The target is an ArpU family phage transcriptional regulator: MVLFDVSKYEVPDPKSVDIEKTKYNVGVFLSAYLPARSRVGQPREPKVTSSFSLIPPSTANTNQGEAEEILIQNEEAKEEFDYLHNLFEKGFSVIQHPFKPEITTRRKRIFYDRYILGNSIYVTAQRLHISEDLVSQESTKSIIQFASALELLKFR

The starting design is a 65-residue minibinder: SPYEELYERYKDTENEEAREALKDLYELSKKVLASDDDGFEHDEEIAEALKKAREALKALAEEQQ

Predicted starting complex, target first:
């Protein structure tokens, strides 16, 4: 009987990781995820004809056809976002320090600032009041952890 | 802590190497948690302890199959 789920502790040897190719793979994922997130945050609004119009709805209603198309597009955008966001949450949730939760929180903030907001190491260090070296090393750890969860790691 | 639970679960295993790896991980977790380490002072020590613990858990799982 397996008393413990070993898969939770399957972490790759960091020395075997090709970090530059791994960063590229994560970048490809984010290039799909971030636009999908933006699209659902700004859904298109169908034009609404007032129910108090003096003219009955037309049988040849181009506004109704456009409104239906917009609703379908909004649903498709939400479905794509839901899929990609589930993957993002899986990767983001495994970013952690094994022992210290305050370091876990900081590592997640560094990852988000660097790769979601797109800030440089220098800007991130200034915003979080920490050294550039700490930002650089924690960024690399966060990328490896995120990529591992999504099977985006590349090895040397 | 999950590292204490892990150690307690396997403290009586006959696999001495696995028992020691899990004990060492638990002891390291207490040491690092008690420290003022805010950087990467323990990174190599943590990576090595986790590696040994993963190998131990894999060996213990295979013994139960």
């Amino acid at each position: 009987m397996v008393l413990f789920d070993v898969s939770k502790y399957e972490v790759p040897d960091p020395k075997s990781v090709d970090i530059e190719k791994t960063k590229y793979n994560v970048g490809v994922f984010l290039s799909a995820y971030l636009p999908a997130r933006s699209r659902v945050g700004q859904p298109r609004e169908p034009k609404v004809t007032s129910s108090f119009s003096l003219i009955p709805p037309s049988t040849a209603n181009t506004n109704q056809g456009e409104a239906e198309e917009i609703l379908i597009q909004n649903e498709e955008a939400k479905e794509e976002f839901d899929y990609l966001h589930n993957l993002f949450e899986k990767g983001f949730s495994v970013i952690q320090h094994p022992f210290k939760p305050e370091i876990t929180t900081r590592r997640k903030r560094i990852f988000y600032d660097r790769y979601i907001l797109g800030n440089s190491i220098y800007v991130t260090a200034q915003r979080l009041h920490i050294s550039e070296d700490l930002v650089s090393q924690e960024s690399t750890k966060s990328i490896i952890q995120f990529a591992s969860a999504l099977e985006l790691l590349k090895f040397r | 802590s999950p590292y204490e639970e892990l150690y307690e679960r396997y403290k009586d295993t006959e696999n001495e190497e696995a028992r020691e790896a899990l004990k060492d991980l638990y002891e390291l977790s207490k040491k690092v948690l008690a420290s003022d380490d805010d950087g990467f002072e323990h990174d190599e020590e943590i990576a090595e302890a986790l590696k040994k613990a993963r190998e131990a858990l894999k060996a213990l799982a295979e013994e139960q199959q």

The site combines the target's N-terminal segment (F4, V6, Y9, E10), a loop running from H97 to K100, and helical residues including R106, L134, Q137 and K141. The binder's three helices gather around target F99, while the loop after its second helix reaches toward K100, R106 and Q137. All structures and outcomes here come from computation, not from experimental measurement. Each variant is compared with the baseline, the best design up to that point.

## E14D

What does shortening an acidic side chain with E14D do? Binder E14 lies in a loop and has no stable contact with the target. Predicted binding is about the same, and the baseline stays. Aspartate keeps the charge and is equally out of contact. Elsewhere, binder Y3 gains contact with target Y9, and binder R9 loses target L3.

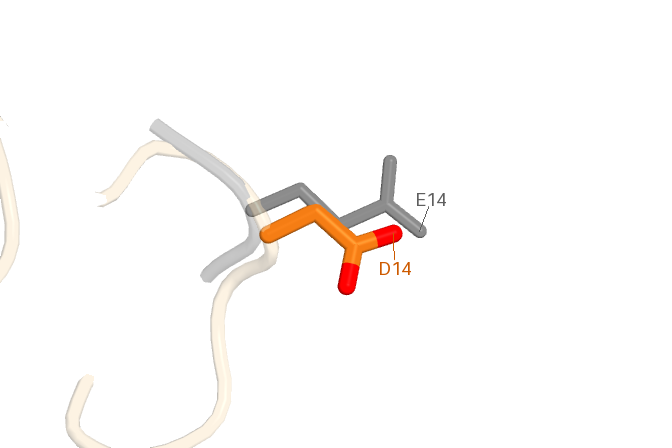
E14D, with the old side chain in gray and the new in orange; target residues, blue in close-ups, are too distant to appear here. In every panel, a dashed line is a polar contact in that particular model; the text goes by what most predictions agree on, which may be fewer bonds.

## Y3W

How does the larger ring of Y3W fare in the first helix? Binder Y3 rests against target F99 and hydrogen-bonds to the backbone of P98. The variant is predicted to bind more tightly and becomes the baseline. Tryptophan keeps both interactions and also packs against target F4, Y9 and P98, so its broad ring probably helps by bridging the N-terminal segment and the loop. Binder L50 also gains target V6 and E10, while binder R9 and D37 lose their contacts with L3 and K100, respectively.

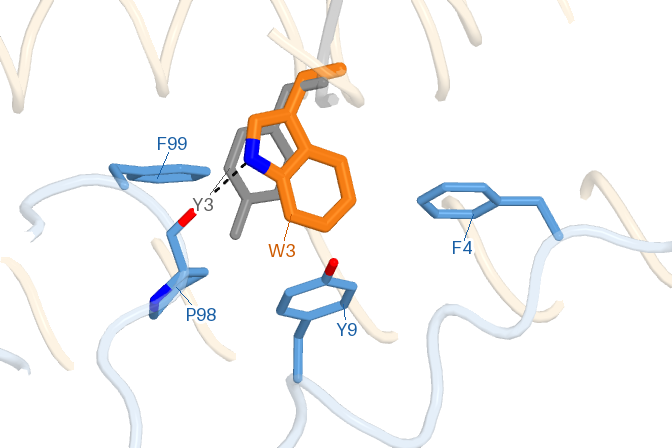
Y3W with target F4, Y9, P98 and F99.

## L25R

What happens when L25R puts a charge in the second helix? Binder L25 lies against target F99. The result is a large predicted loss, and leucine stays. No reliable bound arrangement emerges, so new contacts cannot be described, but a long, charged side chain probably disrupts the nonpolar pocket around F99.

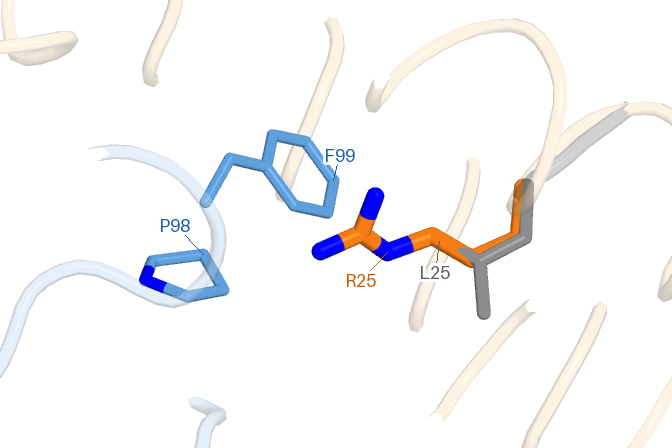
L25R, superimposed on the baseline's pose, with target P98 and F99.

## V32I

Does the extra carbon of V32I matter? Binder V32, in the second helix, touches target F99 and K100, and its backbone hydrogen-bonds to K100. The modelled interface is about as good as before, so valine remains. Isoleucine keeps the packing without the hydrogen bond, and binder L33 now meets K100. These small changes may offset each other.

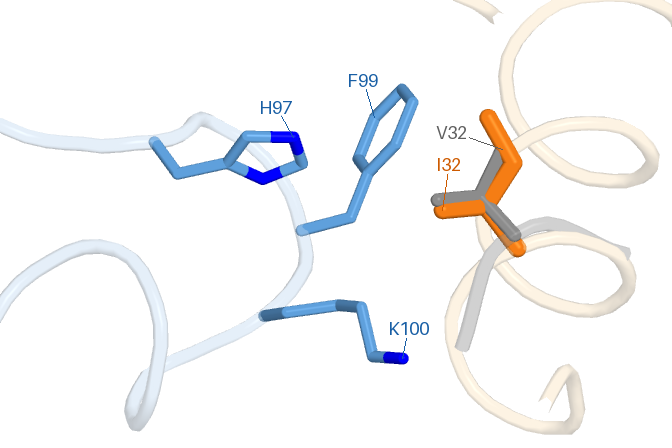
V32I with target H97, F99 and K100.

## S29Y

What comes of S29Y, which trades a small polar residue for an aromatic one? Binder S29 contacts target F99 from the second helix. The modelled interface improves, and the substitution is carried forward. Tyrosine has the same partner, but its ring probably offers F99 more nonpolar surface than serine can.

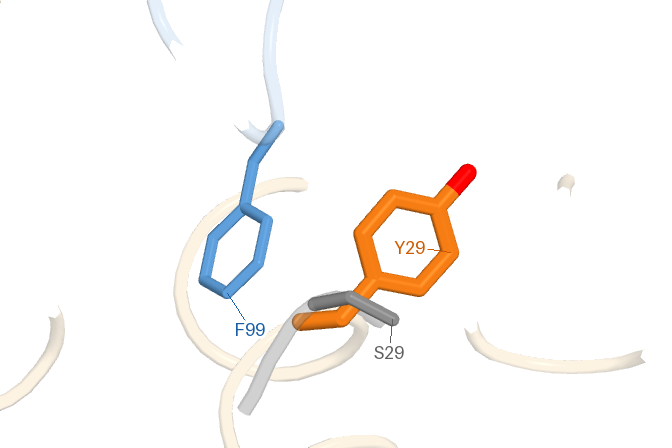
S29Y beside target F99.

## F40T

How does the binder's loop respond to losing a ring through F40T? Binder F40 packs against target L134 and Q137. This is a predicted gain, and T40 joins the baseline. Threonine touches only Q137, so the contacts alone do not explain the result. A small polar residue may simply sit more comfortably beside this largely polar patch.

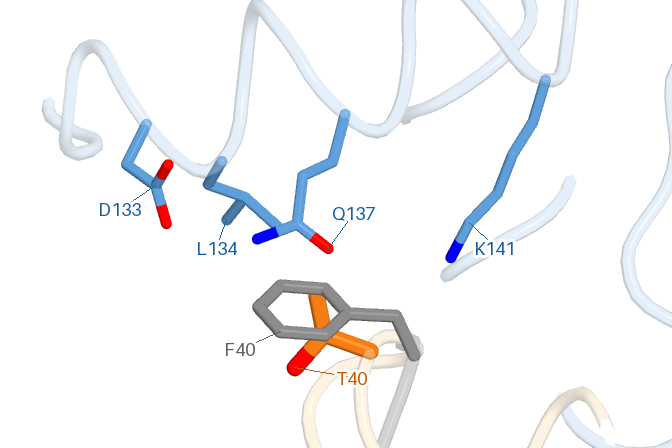
F40T with target D133, L134, Q137 and K141.

## D12N

Does removing a negative charge with D12N change anything? Binder D12 is a loop residue with no lasting target contact. Predicted binding holds level, and the substitution is not kept. Asparagine finds no partner either, which probably explains the indifference.

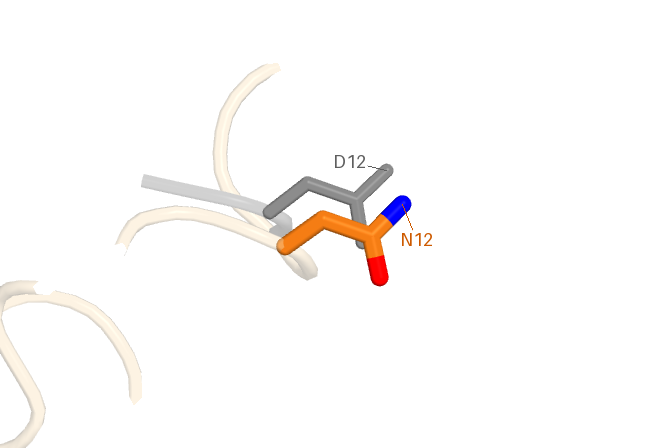
D12N, with no target residue near enough to draw.

## E14D on the current baseline

What does E14D do alongside Y3W/S29Y/F40T? Binder E14 still sits clear of the target. The substitution is expected neither to help nor to hurt, and the baseline stands. D14 again makes no stable contact, suggesting that either acid serves in this loop.

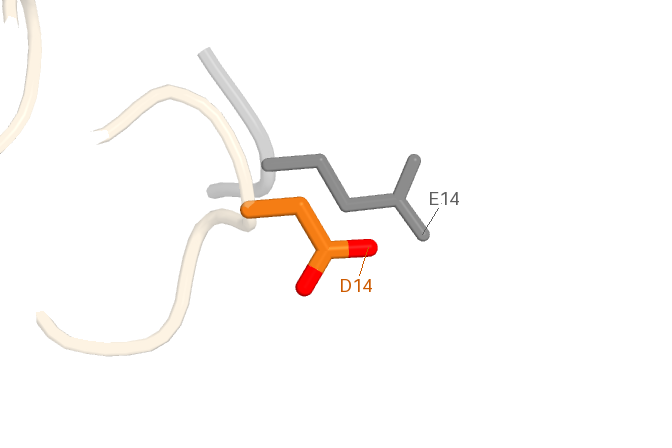
E14D, with no target residue in drawing range.

## E5A/D12N

What is the combined effect of E5A/D12N? Neither binder E5, in the first helix, nor D12, in the loop, engages the target. The prediction is essentially unchanged, and the pair is set aside. Both new residues remain out of contact. A hydrogen bond appears between binder Q64 and the backbone of target M1, without evident benefit.

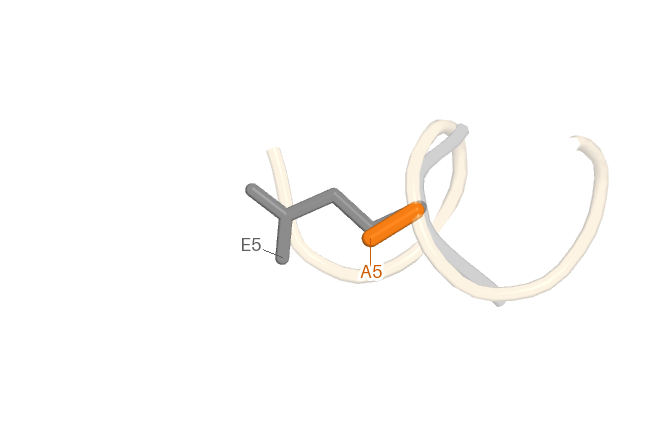
E5A, with no target residue close enough to show.

## W3R

How does arginine compare with tryptophan in W3R? Binder W3 contacts target F4, Y9, P98 and F99 and hydrogen-bonds to the P98 backbone. The variant is predicted to bind far more weakly and is dropped. It cannot be placed on the target with confidence. Arginine can donate hydrogen bonds, but presumably cannot replace a broad ring among these aromatic and nonpolar neighbors.

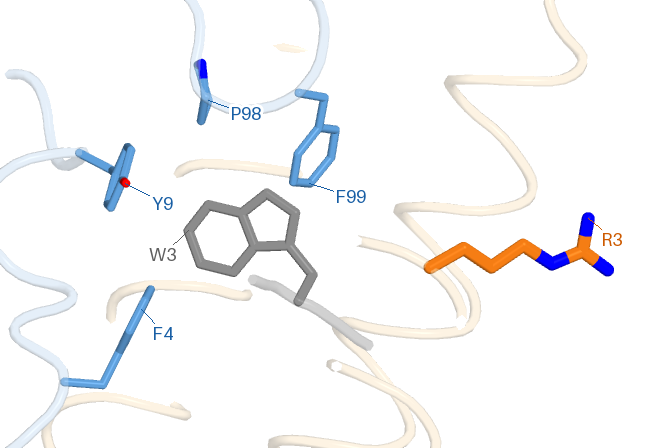
W3R, overlaid on the baseline's pose, with target F4, Y9, P98 and F99.

## T40Y

What if T40Y gives the loop a ring bearing a hydroxyl? Binder T40 touches target Q137. The modelled interface deteriorates, so threonine stays. Tyrosine packs against target L134 and Q137 and hydrogen-bonds to D133. However, two nearby interactions present in this baseline disappear: the backbone hydrogen bond from binder D37 to target K100, and the packing of binder D38 against L134. A bulky ring may shift the loop, which would also fit the preference for threonine over phenylalanine.

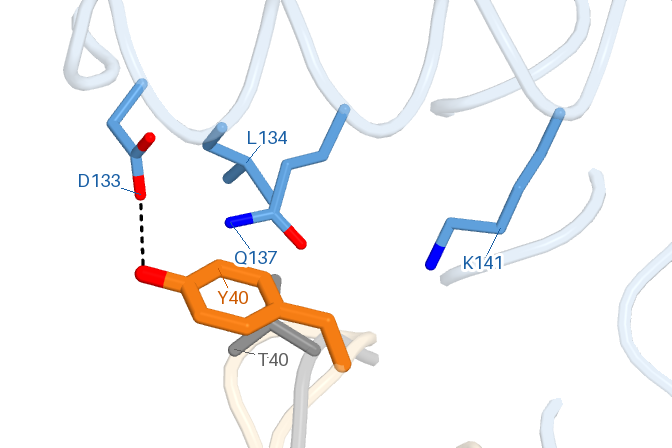
T40Y with target D133, L134, Q137 and K141.

## L6I

Does moving a side chain's branch point with L6I make a difference? Binder L6, in the first helix, leans on target F4. There is no clear predicted gain or loss, and leucine is retained. Isoleucine also reaches F4, suggesting that this contact accepts either hydrophobic shape.

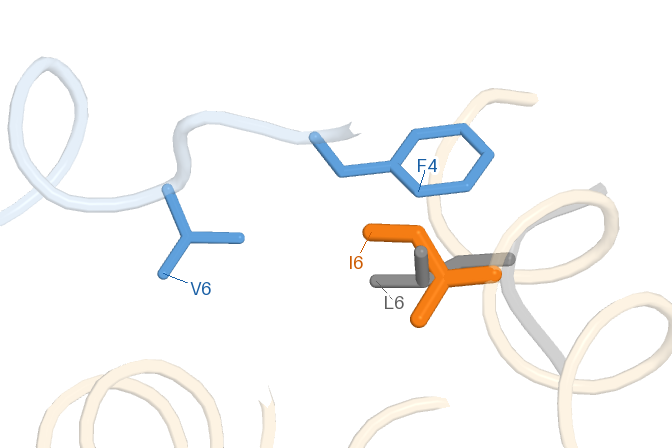
L6I with target F4 and V6.

## I46Y

What follows when I46Y places an aromatic ring in the third helix? Binder I46 packs against target F99. The substitution is expected to hurt badly and is discarded. The modelling yields no trustworthy complex from which to read contacts. Tyrosine may be too large for the space beside F99.

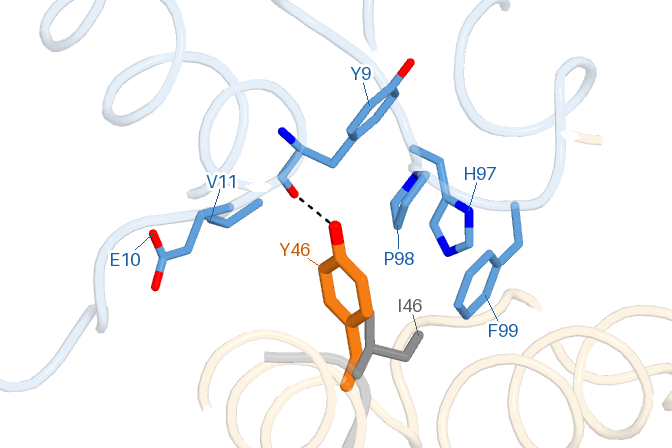
I46Y with target Y9, E10, V11, H97, P98 and F99.

## I46V

And what about a smaller residue, with I46V? This trims a carbon from the binder isoleucine that meets target F99. The outcome is a predicted loss, though a smaller one than with tyrosine, and I46 stays. Valine still touches F99, while the backbone of binder G39 loses a hydrogen bond to target K141. The shorter side chain probably fills the pocket less completely.

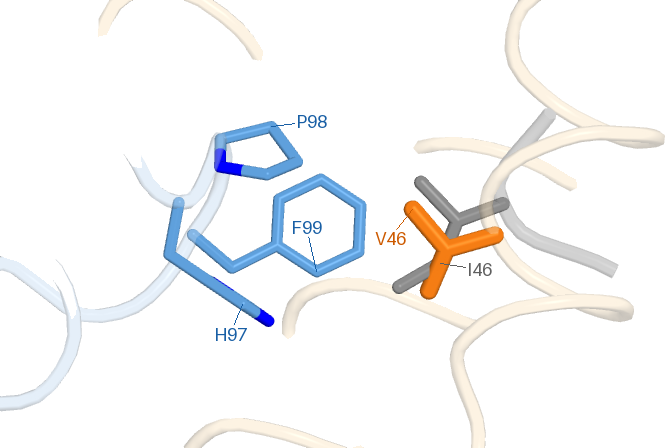
I46V with target H97, P98 and F99.

## E16P/H42Y

How does the pair E16P/H42Y fare? Binder E16, in the second helix, and H42, in the loop before the third, both lack stable target contacts. The variant is predicted to bind more tightly and becomes the baseline. Neither new residue engages the target, and binder L50 loses contact with target P98, so the contacts do not explain the gain. An effect on the binder's own shape is possible, but neither substitution can be credited separately.

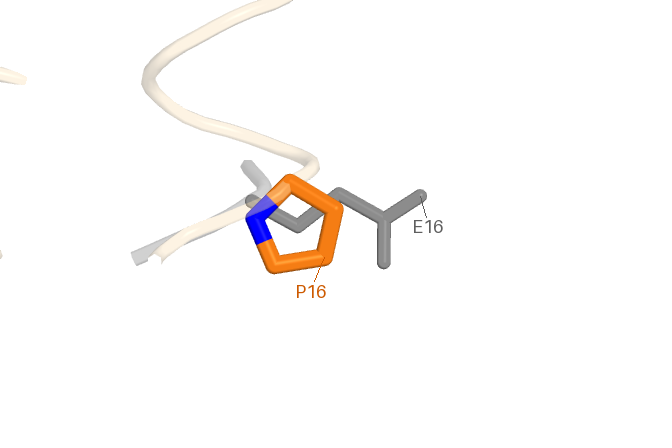
E16P, with no target residue near enough to appear.

## D12G/S35E

What do the loop substitutions D12G/S35E do together? Binder D12 has no target partner, whereas the backbone of S35 hydrogen-bonds to target K100. The pair is expected to hurt and is not adopted. G12 makes no contact, E35 keeps the backbone bond without forming a salt bridge to K100, and binder L50 regains target P98. These contacts leave the loss unexplained, and either substitution could be responsible.

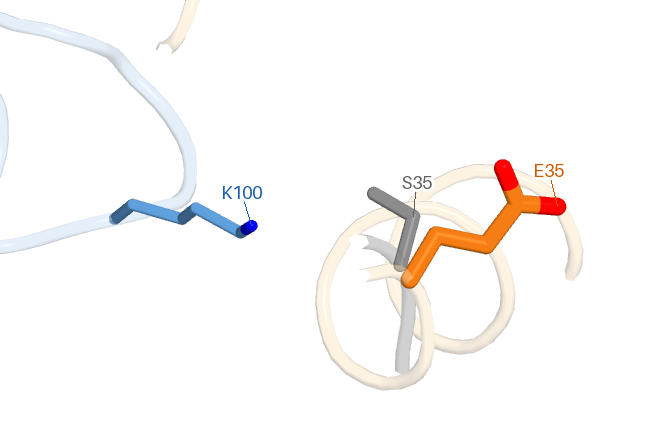
S35E beside target K100.

## I46R

How does a flexible, charged side chain behave in I46R? Binder I46 supplies nonpolar packing against target F99. The modelled interface deteriorates sharply, and isoleucine is kept. Arginine touches target H97, P98 and F99 and hydrogen-bonds to H97, while binder L50 loses target E10. Burying its charge and bulk probably costs more than the added contacts return. Together with tyrosine and valine, this points to a nonpolar space of about isoleucine's size.

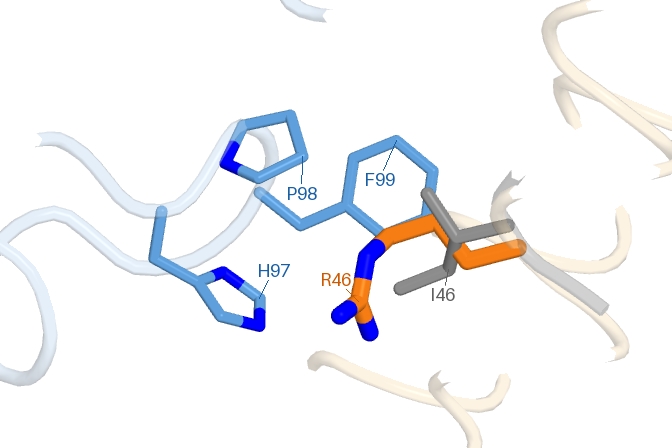
I46R with target H97, P98 and F99.

## W3Y

What happens when W3Y restores the starting residue? Binder W3 spans target F4, Y9, P98 and F99 and bonds to the P98 backbone. The variant is predicted to bind more weakly, so tryptophan stays. Tyrosine retains the hydrogen bond and touches F4 and F99, but no longer packs against Y9 or P98. Binder I46 and L50 pick up P98, and the backbone of binder K51 bonds to target E10, apparently without making up for the smaller ring.

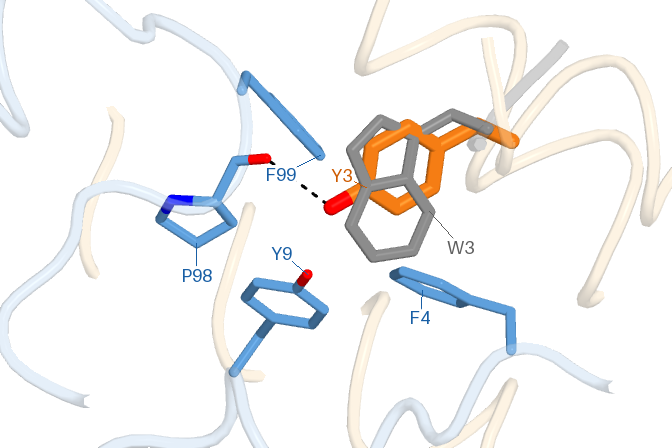
W3Y with target F4, Y9, P98 and F99.

## What the target asks of a binder

The best design carries Y3W/E16P/S29Y/F40T/H42Y, a large predicted gain over the start, and its interface is modelled with confidence. Its sequence is: SPWEELYERYKDTENPEAREALKDLYELYKKVLASDDDGTEYDEEIAEALKKAREALKALAEEQQ

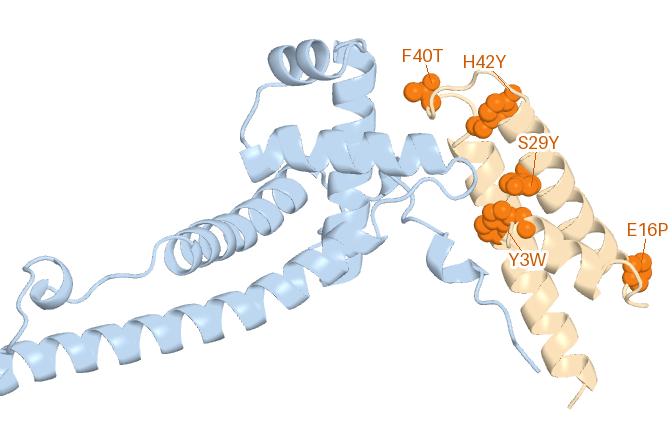
The final complex, with the target in pale blue, the binder in pale orange and the side chains that differ from the start as orange spheres.

The predictions favor a hydrophobic pocket around target F99, built from binder W3, L25, L28, Y29, V32 and I46. Among the residues tried, position 3 does best with tryptophan, which also reaches the target's N-terminal segment, position 29 with tyrosine, and position 46 with isoleucine. Binder positions 6 and 32 tolerate isoleucine as well as their original aliphatic residues.

Around this core, the favored design uses the backbone of binder V32, S35, D37, D38 and G39 to hydrogen-bond to target K100, R106 and K141, with a small threonine at position 40. Binder D43, E44 and R54 form modelled salt bridges with target K141, K15 and E10, respectively, although no variant tests them. E16P/H42Y is favored as a pair.

The predictions argue against arginine at binder positions 3, 25 and 46, a larger or smaller residue at 46, an aromatic ring at 40, and the D12G/S35E combination. They favor side chains that suit the size and polarity of their surroundings, even over ones that touch more of the target.